# Redesigning a nanobody against an arsenical resistance operon repressor

The target was an arsenical resistance operon repressor domain protein.

Target sequence: MEQDNDQIIKLAKILADPLRFQALNLIKLGRDETCETPVNPDHPTSLCPTDLSHKMGINKTKLDYHLKVMVDNQIIHKYVHGIHTYYAPNLEGLKPLETWILNYK

Starting nanobody, numbered sequentially along the chain: QVQLQESGGGLVQAGGSLRLSCKASGITSSILRTTWYRQAPGKERELVAMILGSSITITVDSVKGRFTISRDNVQNTVYLEMNNLKPEDTAVYYCNALDRSTGVNYWGQGTQVTVSS

Predicted structure:
Amino acid sequence: MEQDNDQIIKLAKILADPLRFQALNLIKLGRDETCETPVNPDHPTSLCPTDLSHKMGINKTKLDYHLKVMVDNQIIHKYVHGIHTYYAPNLEGLKPLETWILNYK
Amino acid sequence: QVQLQESGGGLVQAGGSLRLSCKASGITSSILRTTWYRQAPGKERELVAMILGSSITITVDSVKGRFTISRDNVQNTVYLEMNNLKPEDTAVYYCNALDRSTGVNYWGQGTQVTVSS
């Protein structure tokens, strides 16, 4: 089985950004009582970037850039429901990094 | 660490009612969300209802108006009141608690609900 070193390095670089790391952790937790946007009935724990930007204290445009990087690299899922966008963890997205860590030991 | 125990499942005729209980024990002060899921044989587990913090509740469309989720903070118990049960509600029902401080999901072992026609 060949290990994709370029993908592992890319994932590590993506996770090294403090704002992306914070966003990923909040997306993993998902919807909580402080969220004010409508729930996505197809993915009820997913987070709207409006709620996520409020939790992080950054503007939505800056947040959207980081979310796009993570979507494009399959670390998170993007769902559209009505006029809103929602993000959820992709459970497979970090598997290459997880596998490398487990085999390194 | 959190331990969850479901109870209240059983066999009921269509149109009947059951109340499921999910009792949490251990360190529960940082639980941010409690969720009921169900899984019928050969199907994927699906979310049914959730309670956020102490009081904000969400139910999926397929059970809206029939199922109610609630919380007793004194007993650390989350309930799923299921009314007007239908055969398609037959499944193993699982309670899940998400800990804000660790990001860990805790699961109960499940309770069987069987609705006969």

Every structure and effect described here was computed rather than measured.

## 1. R33F + R100M

The nanobody's R33, in CDR1, hydrogen-bonded to the backbone of target L29 and R31 and touched T45. Its R100, in CDR3, formed salt bridges with target D32 and E33.

In the R33F + R100M variant, predicted recognition of the target was far poorer than in the starting design, which remained the running best. No reliable pose emerged. Removing both positive charges probably weakened the match to this acidic loop, and phenylalanine cannot replace arginine's side-chain hydrogen bonds.

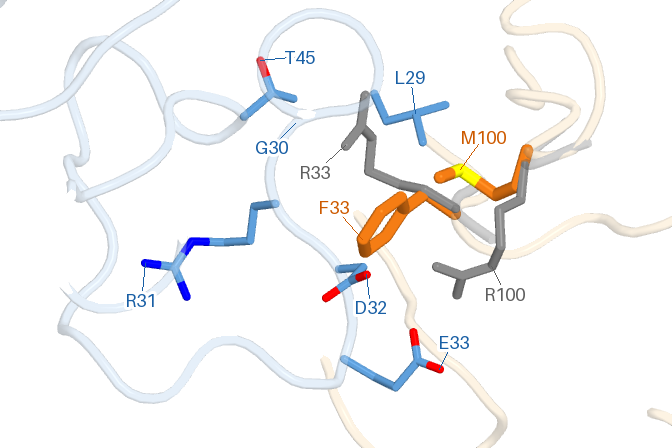
R33F + R100M laid onto the earlier pose near target L29, R31, D32 and E33, with old side chains gray, new ones orange and target residues blue. Only one of the repeated predictions is pictured each time, with dashes for its possible hydrogen bonds; the text goes by what most predictions agree on, which may be fewer bonds.

## 2. L32F + L52Y + L98I

Three binder leucines changed. L32 in CDR1 touched target L29 and D32, L52 in CDR2 lay along target R31, D32 and E33, and L98 in CDR3 met target L29.

With these changes, the nanobody was predicted to bind more tightly, and it became the running best. All those contacts persisted, and Y52 added a hydrogen bond to target R31. Tyrosine may suit this charged loop by offering both a packing surface and a polar tip, although its contribution cannot be separated from the other changes.

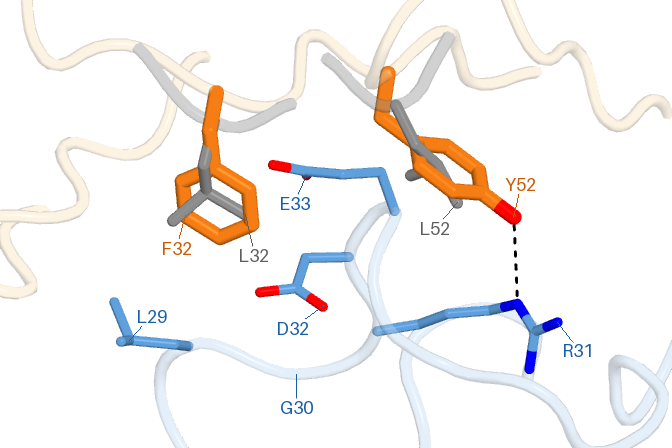
L52Y and L32F beside the target stretch from L29 to E33.

## 3. Y52F + I58L + D99G

Binder Y52 held the new hydrogen bond to target R31. I58 in CDR2 now rested on target V39 and P44, while D99 in CDR3 grazed target L29.

Following these changes, the target was expected to be bound far less well than by the running best. F52 kept the packing but lost the hydrogen bond, L58 touched only target V39, and G99 remained marginal. The lost contacts could both matter, as could extra CDR3 flexibility from glycine.

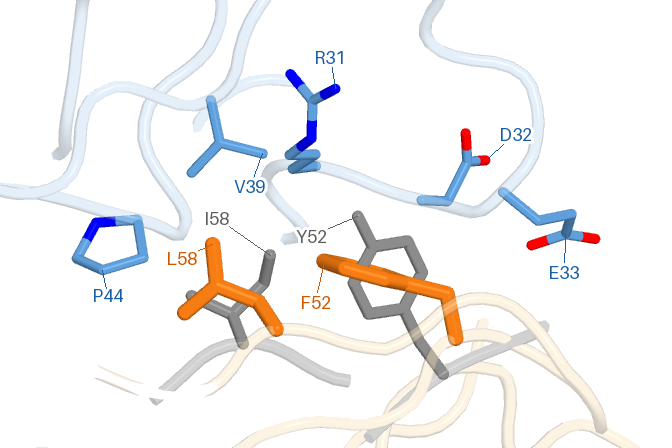
Y52F and I58L with target R31, D32, E33, V39 and P44.

## 4. M50W + I58M + R100Y

In CDR2, M50 and I58 shared target P44, with I58 also reaching V39. Binder R100 paired with the target's acidic D32 and E33.

The variant showed greatly reduced binding in the prediction and could not be placed with confidence. Tyrosine cannot form arginine's salt bridges, and tryptophan may have been too bulky beside the proline.

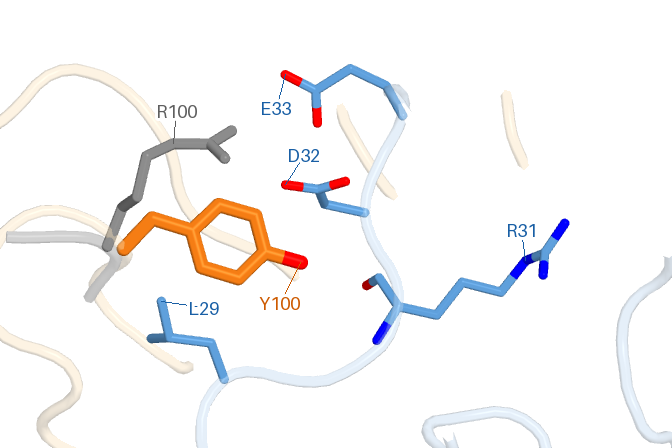
R100Y laid onto the earlier pose near target L29, R31, D32 and E33.

## 5. R33Y + Y52I

Both binder residues made hydrogen bonds: R33 to the backbone of target L29 and R31, and Y52 to target R31.

This binder was computed to bind far more weakly than the running best. Its pose was uncertain. Isoleucine has no hydroxyl and tyrosine offers fewer hydrogen-bond donors than arginine, so two holds on the same loop may have weakened together.

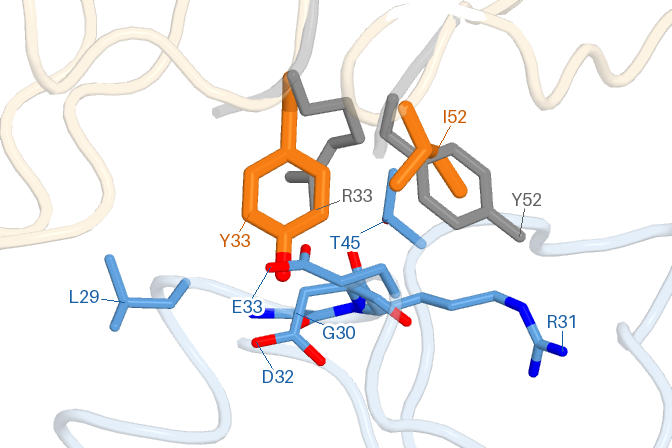
R33Y + Y52I laid onto the earlier pose beside target L29 to E33 and T45.

## 6. Y52R + I98S + G103K

Binder Y52 lay along target R31 to E33, and I98 touched target L29. G103, in CDR3, hydrogen-bonded through its backbone to target K28.

In this variant, modelled recognition was much poorer than in the running best, with no dependable pose. Serine probably gave up hydrophobic packing, and the new positive charges may have been unwelcome near the target's own R31 and K28.

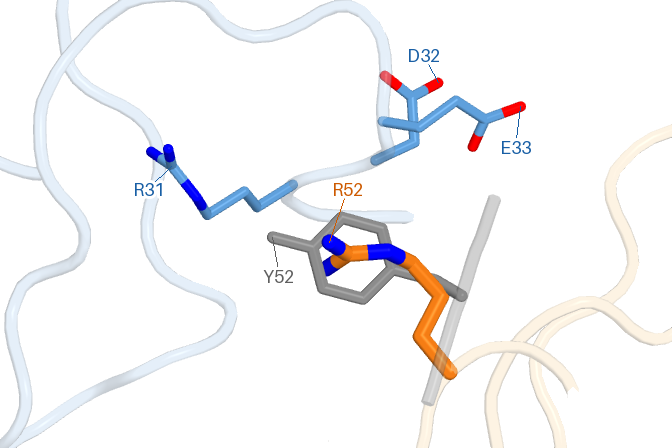
Y52R with target R31, D32 and E33.

## 7. F32L + Y52F + G103P

Binder F32 contacted target L29 and D32, while Y52 and G103 hydrogen-bonded to target R31 and K28, respectively.

Once changed, the nanobody was predicted to bind far more loosely. L32 kept both partners, and P103 retained the backbone bond while adding packing against target K28 and L29. F52, however, lost the hydrogen bond and its contact with target E33. As in variant 3, the missing hydroxyl was a suspect, though the smaller leucine or rigid proline could also have contributed.

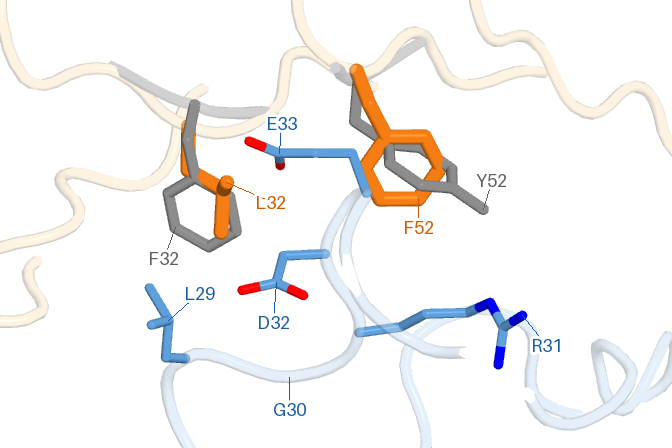
Y52F and F32L beside target L29 to E33.

## 8. F32Q + G53H + N105E

Binder F32 sat against target L29 and D32. G53 in CDR2 and N105 in CDR3 only brushed target E33 and K28, respectively.

After these changes, the target was expected to be bound much less well than by the running best. Q32 and E105 made only glancing contacts, and H53 made no lasting one. Unchanged binder residues suffered too: Y52 lost its hydrogen bond to target R31 and its packing against E33, and R100 lost its salt bridge to target E33. The changes apparently disturbed how neighbouring side chains met the loop.

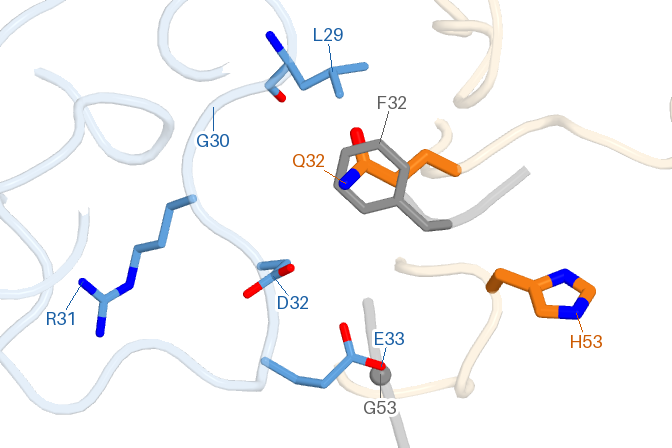
F32Q and G53H near target L29 to E33.

## 9. Y52D + D99T

Binder Y52 covered target R31, D32 and E33, whereas D99 scarcely reached target L29.

The variant showed sharply reduced predicted binding, and no trustworthy pose was found. Aspartate might seem a partner for target R31, but it removed the ring and probably brought negative charge close to two acidic residues.

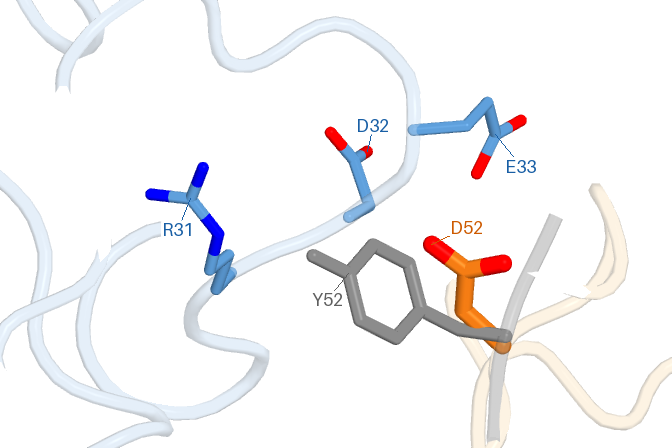
Y52D laid onto the earlier pose beside target R31, D32 and E33.

## 10. F32A + M50L + I56T

Binder F32 touched target L29 and D32, M50 touched target P44, and I56 in CDR2 leaned on target E33.

This binder was computed to bind more weakly than the running best. L50 still met the proline, but A32 only grazed target L29 and T56 had no steady partner. The smaller side chains at 32 and 56 probably buried less surface.

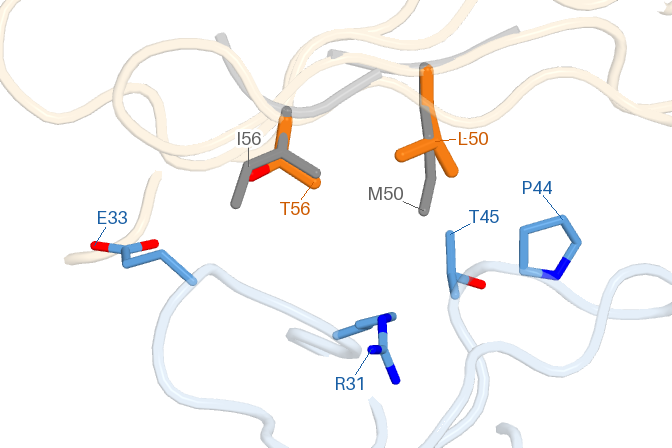
M50L and I56T with target R31, E33, P44 and T45.

## 11. R33F + I58R + R100K

Binder R33 held the target backbone at L29 and R31, I58 covered target V39 and P44, and R100 bridged to target D32 and E33.

In this variant, predicted recognition was far poorer than in the running best, and the pose was unresolved. Lysine preserved the charge at 100, but phenylalanine removed hydrogen-bond donors and R58 brought charge to a hydrophobic patch. Either could explain the drop, leaving open whether lysine alone would serve.

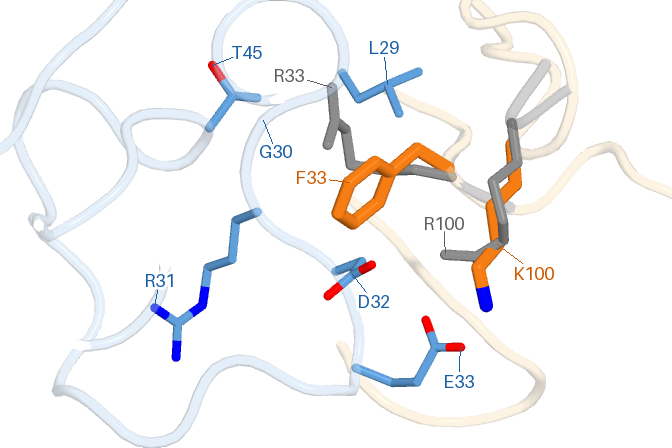
R33F and R100K laid onto the earlier pose near target L29 to E33 and T45.

## 12. I56L + I58F

Two CDR2 isoleucines changed: I56, which rested against target E33, and I58, which contacted target V39 and P44.

With this pair in place, the nanobody was predicted to bind more tightly, and it became the running best, carrying variant 2's changes too. L56 kept its contact, while F58 reached target P41 as well as V39 and P44. Aromatic rings often pack well against prolines, so broader coverage of this patch was a plausible reason, though I56L may have shared the credit.

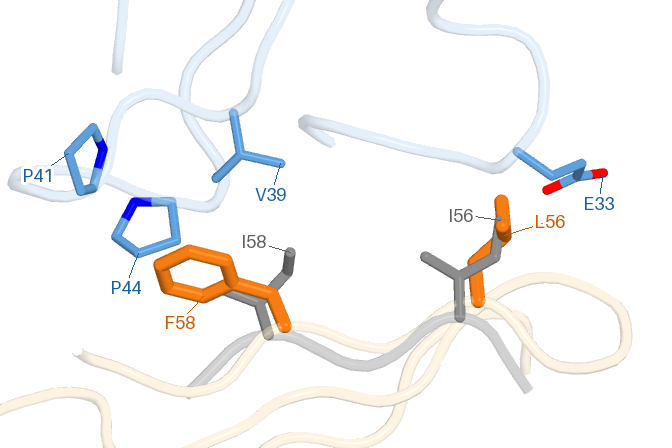
I56L + I58F with target E33, V39, P41 and P44.

## 13. F32K + L56K

Lysines replaced binder F32, which touched target L29 and D32, and binder L56, which touched target E33.

Following these changes, the target was expected to be bound less well than by the running best. K56 kept its packing and hydrogen-bonded to the backbone of target E33, but K32 found no stable contact. Neither formed a salt bridge despite the nearby acids, so the loss of the ring's packing probably went uncompensated.

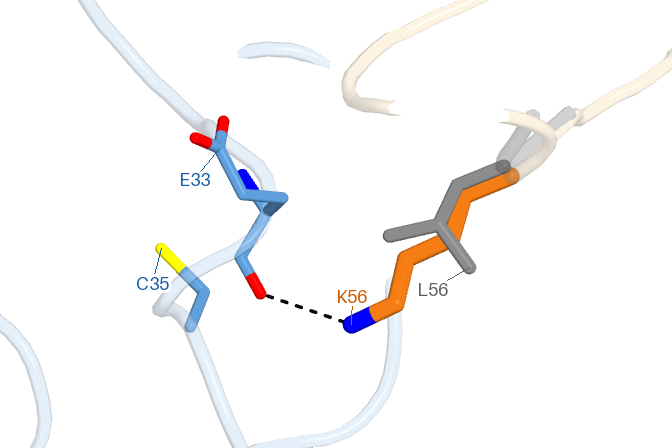
L56K beside target E33 and C35.

## 14. R33Y + G103L

Binder R33 bonded to the backbone of target L29 and R31, and the backbone of G103 bonded to target K28.

The variant showed greatly reduced modelled binding, and the pose shifted. Y33 still made the backbone bonds, while L103 traded its hydrogen bond for packing against target K28, P89 and L91. Binder R100 and S101 gained hydrogen bonds to target L29 and K28, but F32, Y52 and F58 lost their packing against target L29, E33 and P44, respectively. The new contacts apparently could not repay that displacement.

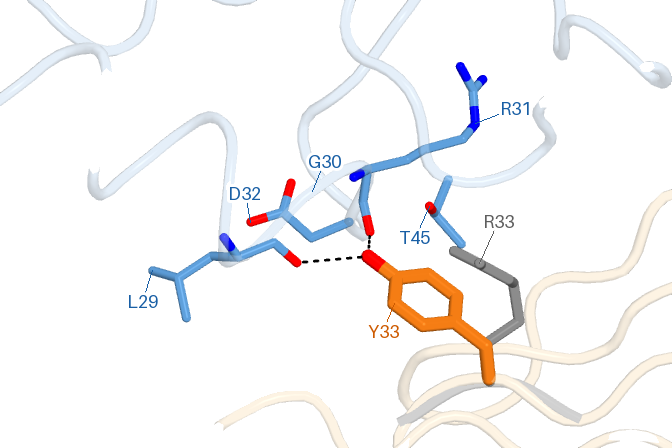
R33Y near target L29 to D32 and T45, with the old binder laid onto the new pose.

## 15. M50F + Y52W + G103S

Binder M50 lay against target P44, while Y52 and G103 supplied hydrogen bonds to target R31 and K28.

This binder was computed to bind far more weakly than the running best, with no convincing pose. All three residues grew, so crowding was possible, and tryptophan could not offer tyrosine's hydroxyl.

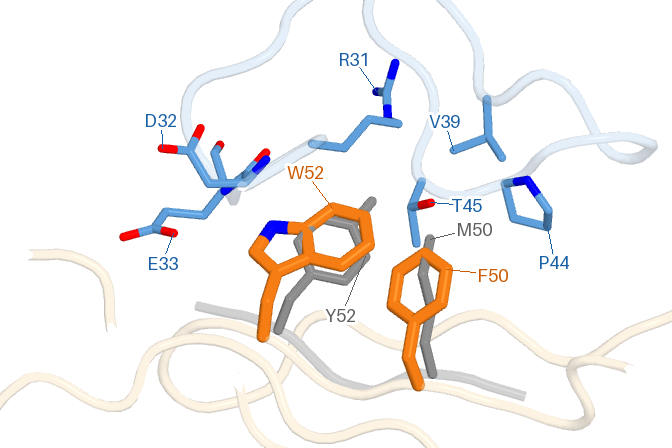
Y52W and M50F with target R31 to E33, V39, P44 and T45.

## 16. F32M + F58I + G103Y

Binder F32 contacted target L29 and D32, F58 spanned target V39, P41 and P44, and G103 bonded to target K28.

In this variant, predicted recognition was poorer than in the running best. M32 kept both partners, Y103 kept the backbone bond and added packing against target N25 and L29, and binder R100 also reached L29. Yet I58 lost target P41. That fitted a preference for a ring at 58, without isolating it.

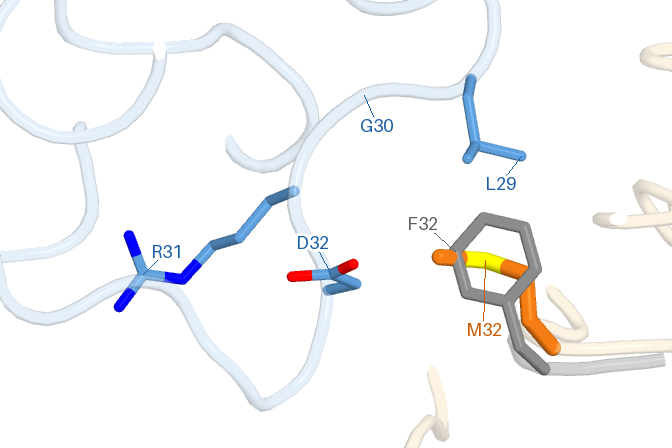
F32M beside target L29, G30, R31 and D32.

## 17. G53R + I98F

Binder G53 made only slight contact with target E33, and I98 rested against target L29.

Once these changes were made, the nanobody was predicted to bind far more loosely. There was no reliable pose whose contacts could explain why. Phenylalanine may have overfilled a space that accepted leucine and isoleucine, or CDR2 may have needed glycine's small size and flexibility.

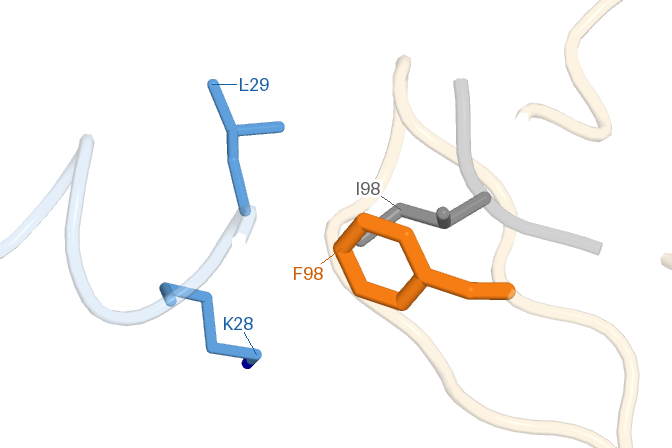
I98F beside target K28 and L29.

## What this target wants from a binder

The overall best was variant 12, carrying L32F + L52Y + I56L + I58F + L98I. It was predicted to bind far better than the starting design, with a confidently modelled interface.

Final sequence: QVQLQESGGGLVQAGGSLRLSCKASGITSSIFRTTWYRQAPGKERELVAMIYGSSLTFTVDSVKGRFTISRDNVQNTVYLEMNNLKPEDTAVYYCNAIDRSTGVNYWGQGTQVTVSS

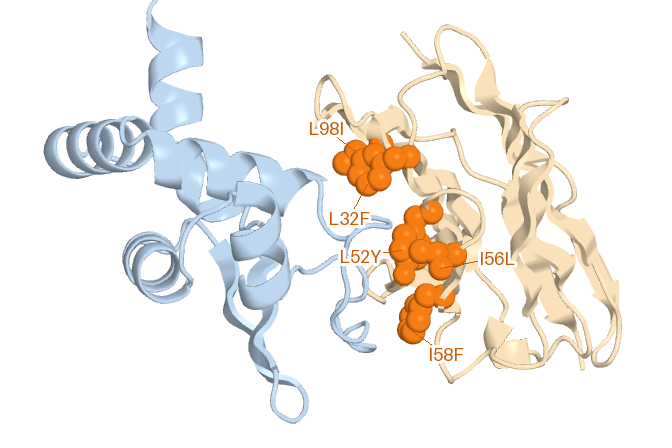
The whole final complex, with the target pale blue, the binder pale orange and side chains that differ from the start as orange spheres.

The predictions favored polar partners for the target's K28 to E33 stretch. On the binder, that meant arginine at 33 for backbone hydrogen bonds, arginine at 100 for salt bridges, tyrosine at 52 for packing plus a hydrogen bond, and glycine at 103 bonding through its backbone.

Around these, they favored hydrophobic packing: binder F32 and I98 against target L29, L56 against target E33, M50 and framework L47 against target P44, and an aromatic F58 across target V39, P41 and P44.

They argued against replacing either arginine or Y52, putting small or polar residues at 32, adding bulk at 50 or 98, and replacing the glycines at 53 and 103. Because every variant combined changes, these preferences remain inferences about individual positions.